# Tuning a minibinder against a SnoaL-like domain-containing protein

The target is a SnoaL-like domain-containing protein.

Target sequence: MDPKAEAEDIHQRREGKTSKSTAANNKAIVLEAIETLFNKRDYAAAERFWSPNYIQHSAHIAPGRDGLFGLVKSPPDTLNYEHDMIVAEGNLVIVHGRFSGSGAPTSWIAADILVMEEGVLAEHWDDTQDEATSVQSKSGNPMFGSSFPG

Starting binder: SPSWVARLSEEEFKEYVRNWIRRMARIERVIEAAEEEGADPDAIERLKRQLRRLTEELFEVVREWLEAKRRRRQ

Predicted complex (target, then binder):
Amino acid sequence: MDPKAEAEDIHQRREGKTSKSTAANNKAIVLEAIETLFNKRDYAAAERFWSPNYIQHSAHIAPGRDGLFGLVKSPPDTLNYEHDMIVAEGNLVIVHGRFSGSGAPTSWIAADILVMEEGVLAEHWDDTQDEATSVQSKSGNPMFGSSFPG
Amino acid sequence: SPSWVARLSEEEFKEYVRNWIRRMARIERVIEAAEEEGADPDAIERLKRQLRRLTEELFEVVREWLEAKRRRRQ
């Protein structure tokens, strides 16, 4: 066995395994963070999922962890989040989901783009839209899951 | 010359991500229906490979856009 070929093969396996483990771990962290904050509203437990230097780019959210947590405290305790898609590569996670129960007349469909640093959420962009009914939809396709609301 | 990705505004970038989500969702529905009907496993695997390829393309765009945005903040 050529030692150089064997060393290179081991290196490639480790890089591949590490990359896949990182993305899977980051998806799990994001889902747990979202569940803890938005669905359980356990602010003390949720705090550790976000970087103390968390950078927010959303037009709807004040800066930092305090801005995000403050936004979540405003709606009624019926606020609920569910995702229908989550993908990750390296330190990047994109999750698509629905916020319901806010007291607003419509749910919101959000795409959230997250940069992870050392296992915590460090930076965020979003794109949020009111959920269209079948009558409102120009495309005829639901914005979330496989069914229109109502 | 800079790539088309580097020149996207934030709103154009969000639109790209939104459009990618729509494409992904359509293919996922096709796969789900095919699995429920017991369709040809090779055809289902080709669709899953298409999803993986689309995901790879998305993250190439996302990484490049984020890198370009960071350069402009410098």

All structures and binding effects here are computed predictions, not experimental findings.

## The target's strands and the binder's two helices

The first trial, A25D + F59Q, was predicted to weaken binding sharply, leaving no reliable model of the complex. On binder helix 1, A25 had grazed the target's M85. On helix 2, F59 had covered the target's V87, A88, E89, L92 and I94. Both swaps put polar groups against largely greasy surface, so either could have been responsible.

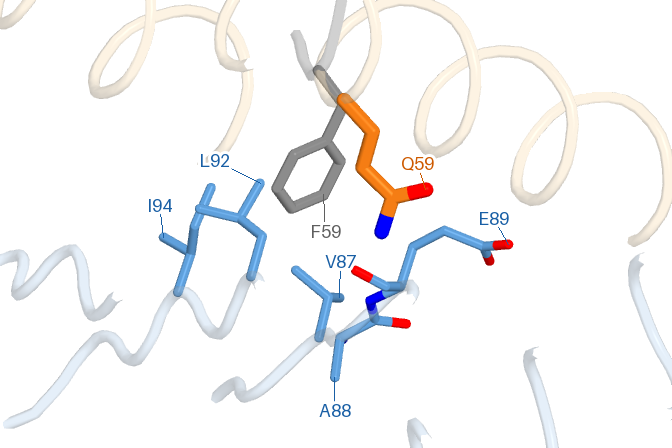
F59Q beside the target's V87, A88, E89, L92 and I94, with the old side chain gray, the new one orange and target residues blue. Each close-up shows one of several predicted models, with close polar atoms joined by dashes; only those that persist from model to model count as bonds in the text.

E10K + R63K also came out far behind in the prediction, with no dependable pose. E10 had lightly brushed the target's H57 and W125, while R63 had formed a salt bridge with its E89 and leaned on its L92. Lysine keeps arginine's charge with less reach, whereas E10K reverses a charge. This trial could not separate their effects.

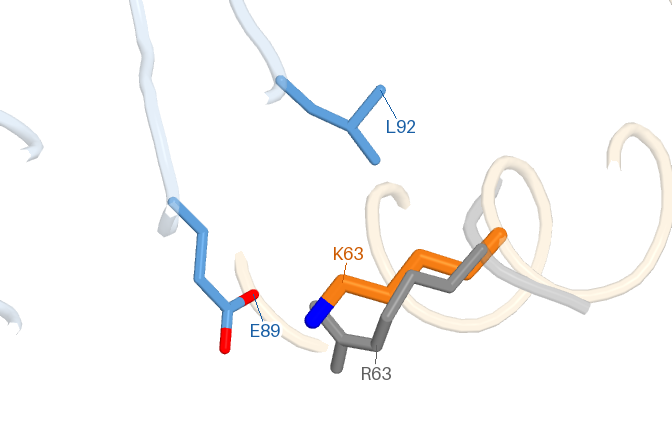
R63K with the target's E89 and L92.

N19D + I21M brought a large predicted gain. Binder position 19 made no lasting contact in either form. I21 had touched the target's M85 and H96, and M21 kept those while reaching V87, I94 and V95. The binder's R22 also gained hydrogen bonds to the target's H96 and Q129. Flexible, unbranched methionine plausibly fitted this hydrophobic surface better, though neither swap was tested alone. Both were carried into the current lead.

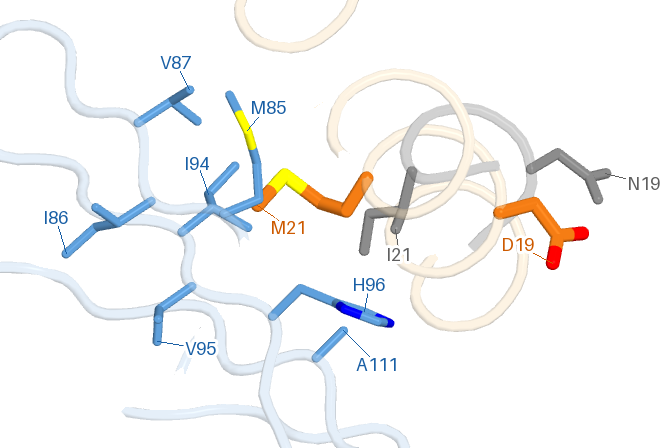
I21M and N19D, with target residues including M85, V87, I94, V95 and H96.

With F13H, the prediction fell far behind the current lead and offered no trustworthy pose. The binder's F13 had rested against the target's I113, and histidine's smaller, more polar ring was probably a poor partner for that hydrocarbon side chain.

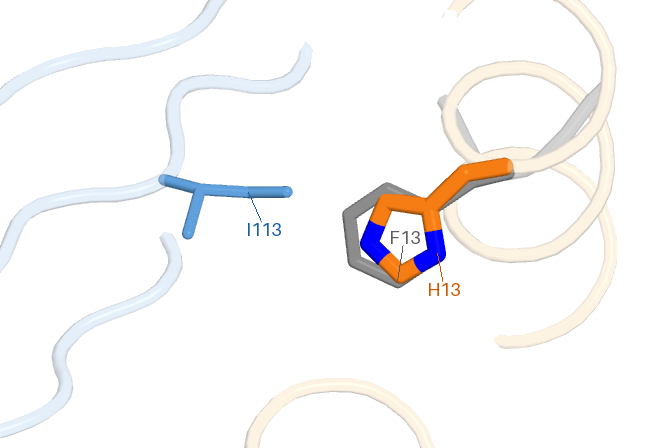
F13H next to the target's I113.

R22Y + F59Y produced a large predicted loss, and the complex could not be modelled with confidence. Besides its hydrogen bonds, R22 had lain against the target's H96 and M143. Tyrosine there removed a charge, while at binder position 59 it added a hydroxyl by the target's V87, L92 and I94. Either change might have disturbed the fit.

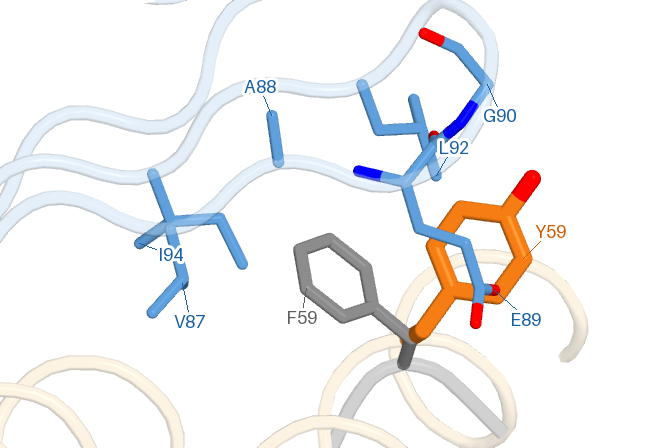
F59Y laid onto the earlier design's pose, with target residues including V87, L92 and I94.

## Around the target's W125

On its own, E10K was predicted to weaken binding greatly. In the current lead, E10 lay against the target's W125, but lysine found no stable partner. The binder's R22 also lost its hydrogen bond to the target's H96. Extra positive charge near the binder's K14 may have been unfavorable, and this swap could have accounted for the second trial's result.

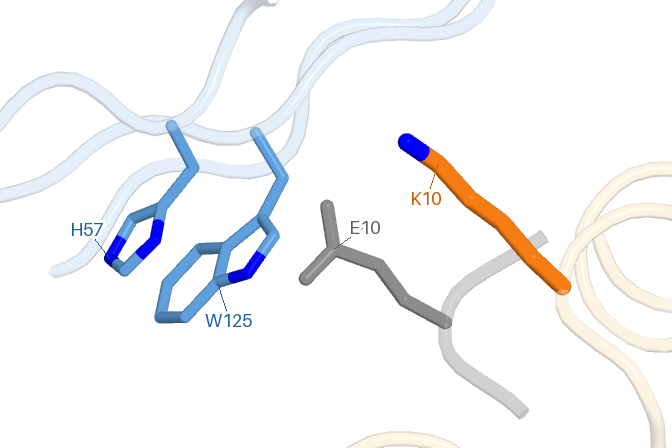
E10K with the target's H57 and W125.

F59W + K69M came out well behind in the prediction. W59 touched the same target residues as phenylalanine, but the binder's T55 lost contact with the target's V87. On helix 2, K69 had lain along the target's W125, and M69 did not stay there. Crowding by the larger ring or loss of a favorable lysine–tryptophan pairing could explain the result.

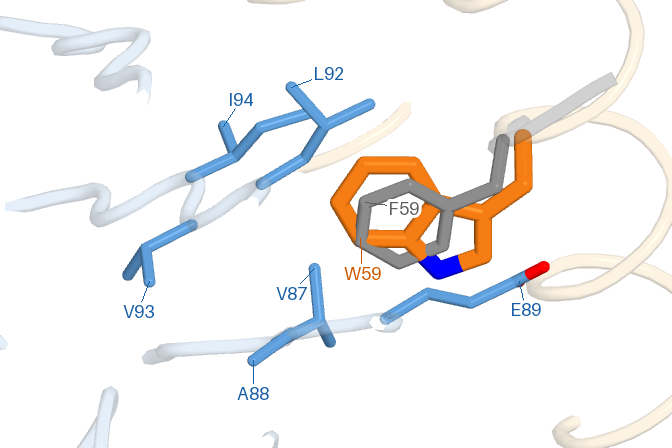
F59W among target residues including V87, E89, L92 and I94.

Another large predicted loss came with R29Y + L66M. R29, on helix 1, had hydrogen-bonded to the backbone of the target's loop residue G145, whereas Y29 sat against S146. M66 kept leucine's contacts with the target's L92 and W125, and the binder's R22 lost its hydrogen bonds to the target's H96 and Q129. These changes did not single out either swap.

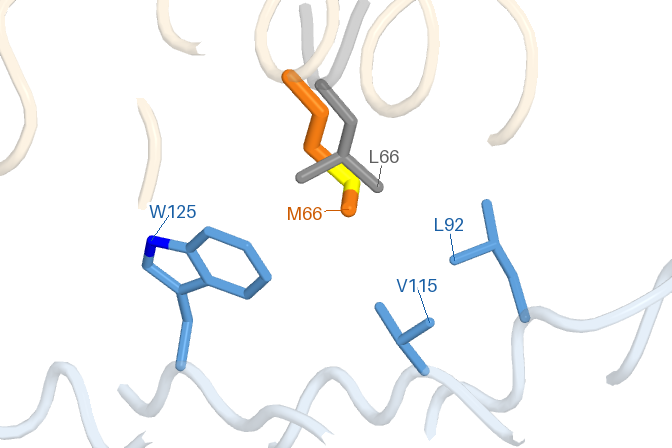
L66M with the target's L92, V115 and W125.

## Facing the target's A111 and D127

R18V was predicted to weaken binding substantially. R18, on helix 1, had touched the target's A111, D127 and Q129, forming a salt bridge with D127. Valine stayed against A111 and D127, perhaps crowding the aspartate with a branched, greasy group that could not offset its charge.

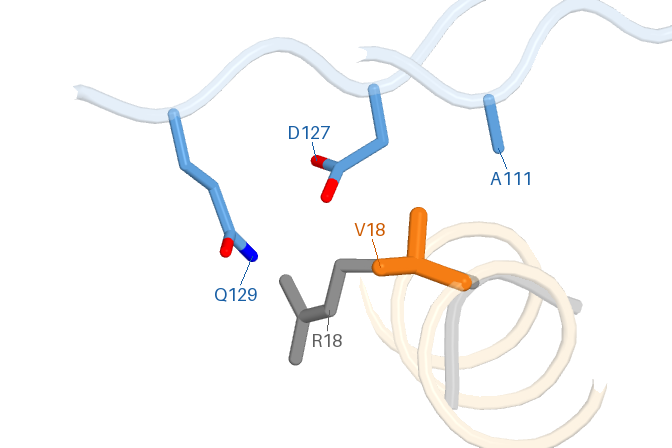
R18V with the target's A111, D127 and Q129.

R18G gave a clear predicted gain and joined the current lead. Glycine only skimmed the target's H96, A111 and D127. The binder's R22 took over the salt bridge to D127, giving up its hydrogen bonds to H96 and Q129. The binder's E11 no longer sat near the like-charged D127, and its R26 reached the target's N141. Glycine usually destabilizes a helix, but here the vacated space seemingly let neighbors rearrange, which valine had not achieved.

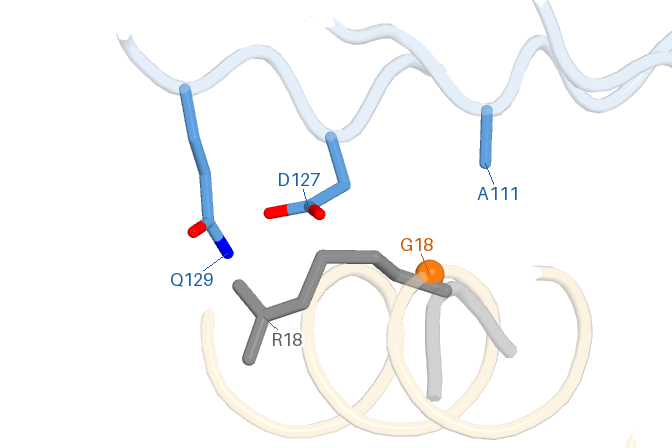
R18G with the target's A111, D127 and Q129.

Next, G18Y came out behind in the prediction. Tyrosine spread over the target's I109, A110, A111, D127 and Q129, but the binder's R22 lost its salt bridge to D127 and its contact with H96. The added surface apparently did not repay displacing that arginine.

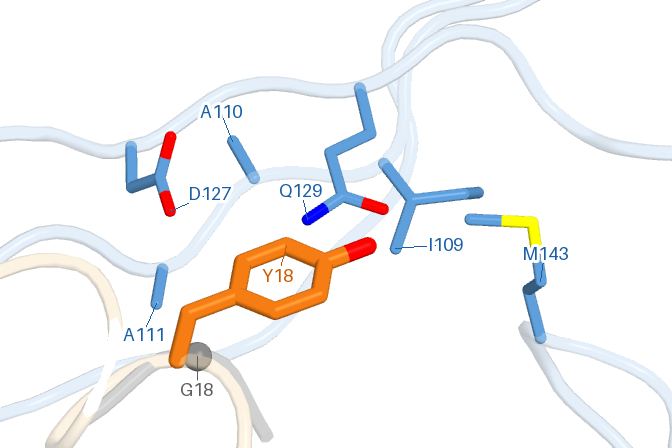
G18Y with target residues including I109, A111, D127 and Q129.

## The target's L92 patch and nearby loops

For K14Q + F59L, the outcome was a predicted loss. Q14 retained lysine's contacts with the target's W125, D126 and D127, including a hydrogen bond to the D126 backbone, but lacked its positive charge. L59 kept only the target's E89, although the binder's V62 picked up L92. Reduced hydrophobic coverage was a plausible cause, but the lost charge may also have mattered.

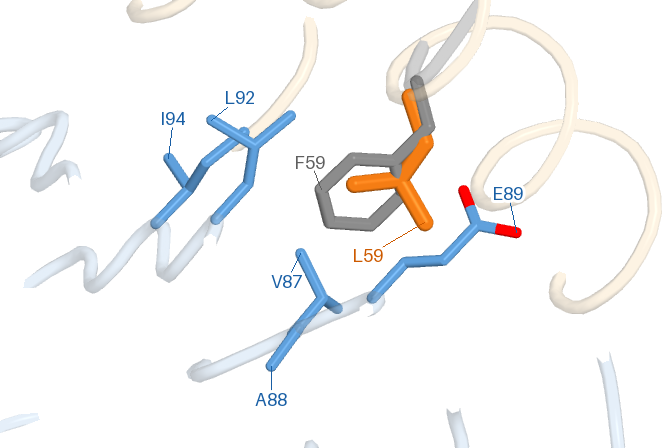
F59L with the target's V87, A88, E89, L92 and I94.

R29I left predicted binding essentially unchanged and was not kept. In the current lead, R29 formed a salt bridge with the target's D84 as well as the hydrogen bond to G145. Isoleucine gave up both and nestled against G145 and S146, suggesting that those polar links were replaceable.

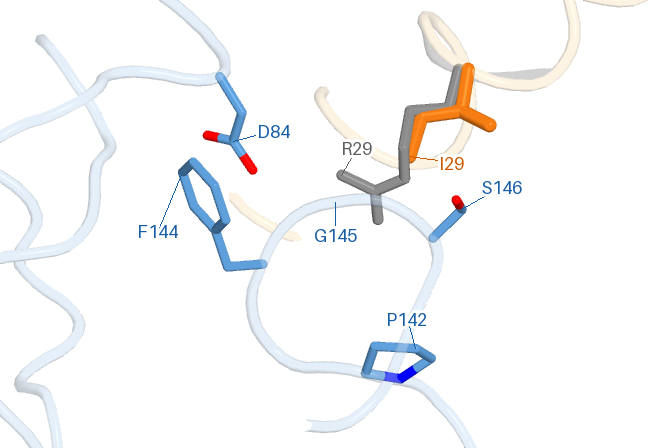
R29I with target residues including D84, G145 and S146.

T55I + L66Y landed far behind in the prediction, with no credible pose. On helix 2, T55 had met the target's V87, and L66 had bridged its L92 and W125. Both replacements were larger, so either may have overfilled a snug site.

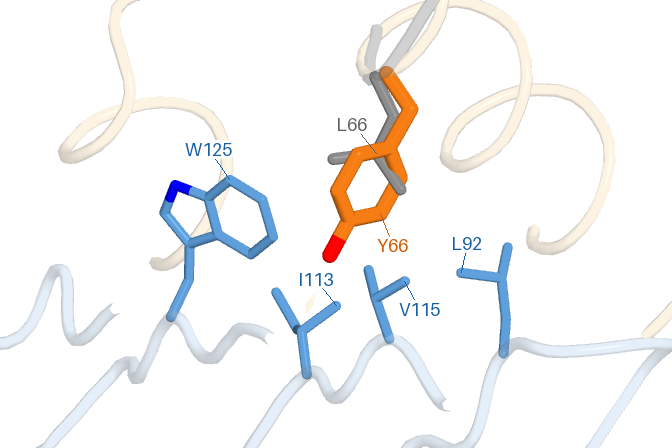
L66Y laid onto the earlier design's pose, with the target's L92, I113, V115 and W125.

The prediction for R22N + R26Q was about level with the current lead, which stayed in place. N22 traded arginine's salt bridge to the target's D127 for hydrogen bonds to H96 and Q129, while Q26 preserved the contact with N141. The binder's E10 also gained a hydrogen bond to the target's H57. One polar network seemed able to stand in for another.

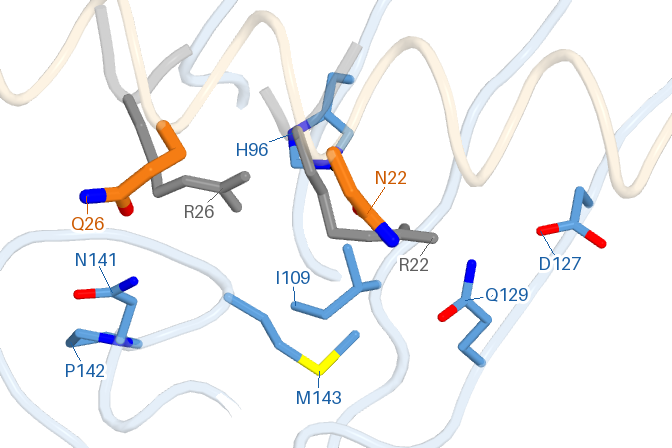
R22N and R26Q with target residues including H96, D127, Q129 and N141.

F59R was predicted to weaken binding severely, and no convincing pose emerged. Although the target's E89 offered a possible charge partner, arginine probably could not replace phenylalanine's nonpolar face against V87, L92 and I94.

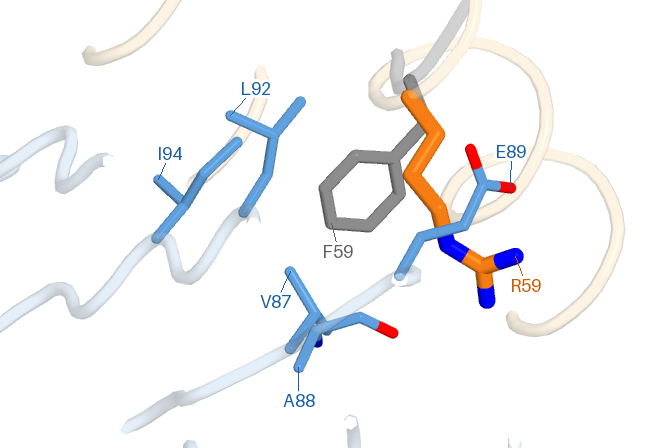
F59R laid onto the earlier design's pose, with the target's V87, A88, E89, L92 and I94.

## The whole interface

The best design carried R18G + N19D + I21M. It came out far ahead of the starting binder in the prediction, with a confidently modelled interface.

Final binder: SPSWVARLSEEEFKEYVGDWMRRMARIERVIEAAEEEGADPDAIERLKRQLRRLTEELFEVVREWLEAKRRRRQ

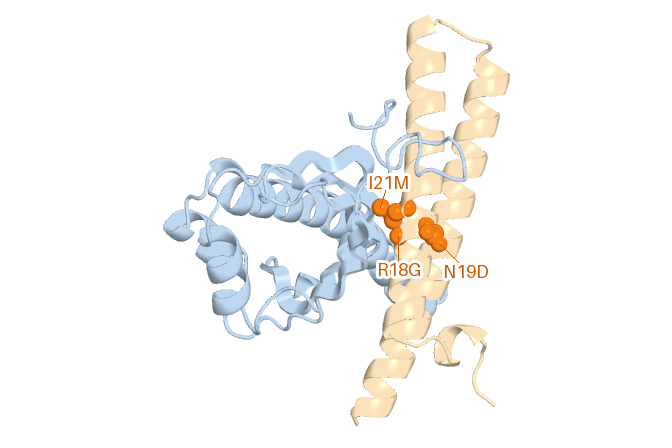
The whole final complex, with the target pale blue, the binder pale orange and side chains that differ from the start shown as orange spheres.

The predictions favor well-fitted hydrophobic side chains over the target's strands: binder F13 against I113, M21 (introduced alongside D19) across M85, V87 and I94, and F59 over V87, L92 and I94. Every design replacing F59 fell behind, though only arginine was tested alone. On more tentative evidence from paired swaps, they also favor keeping binder T55 by the target's V87, R63 by E89, and L66 and K69 by W125.

Near the target's D127, the predictions favor glycine at binder position 18, leaving room for a polar partner at 22: arginine, or asparagine as tested with Q26. Binder position 29 accepts arginine or isoleucine. The swaps to avoid are lysine in place of the binder's E10, histidine at 13, valine or tyrosine at 18, and arginine at 59.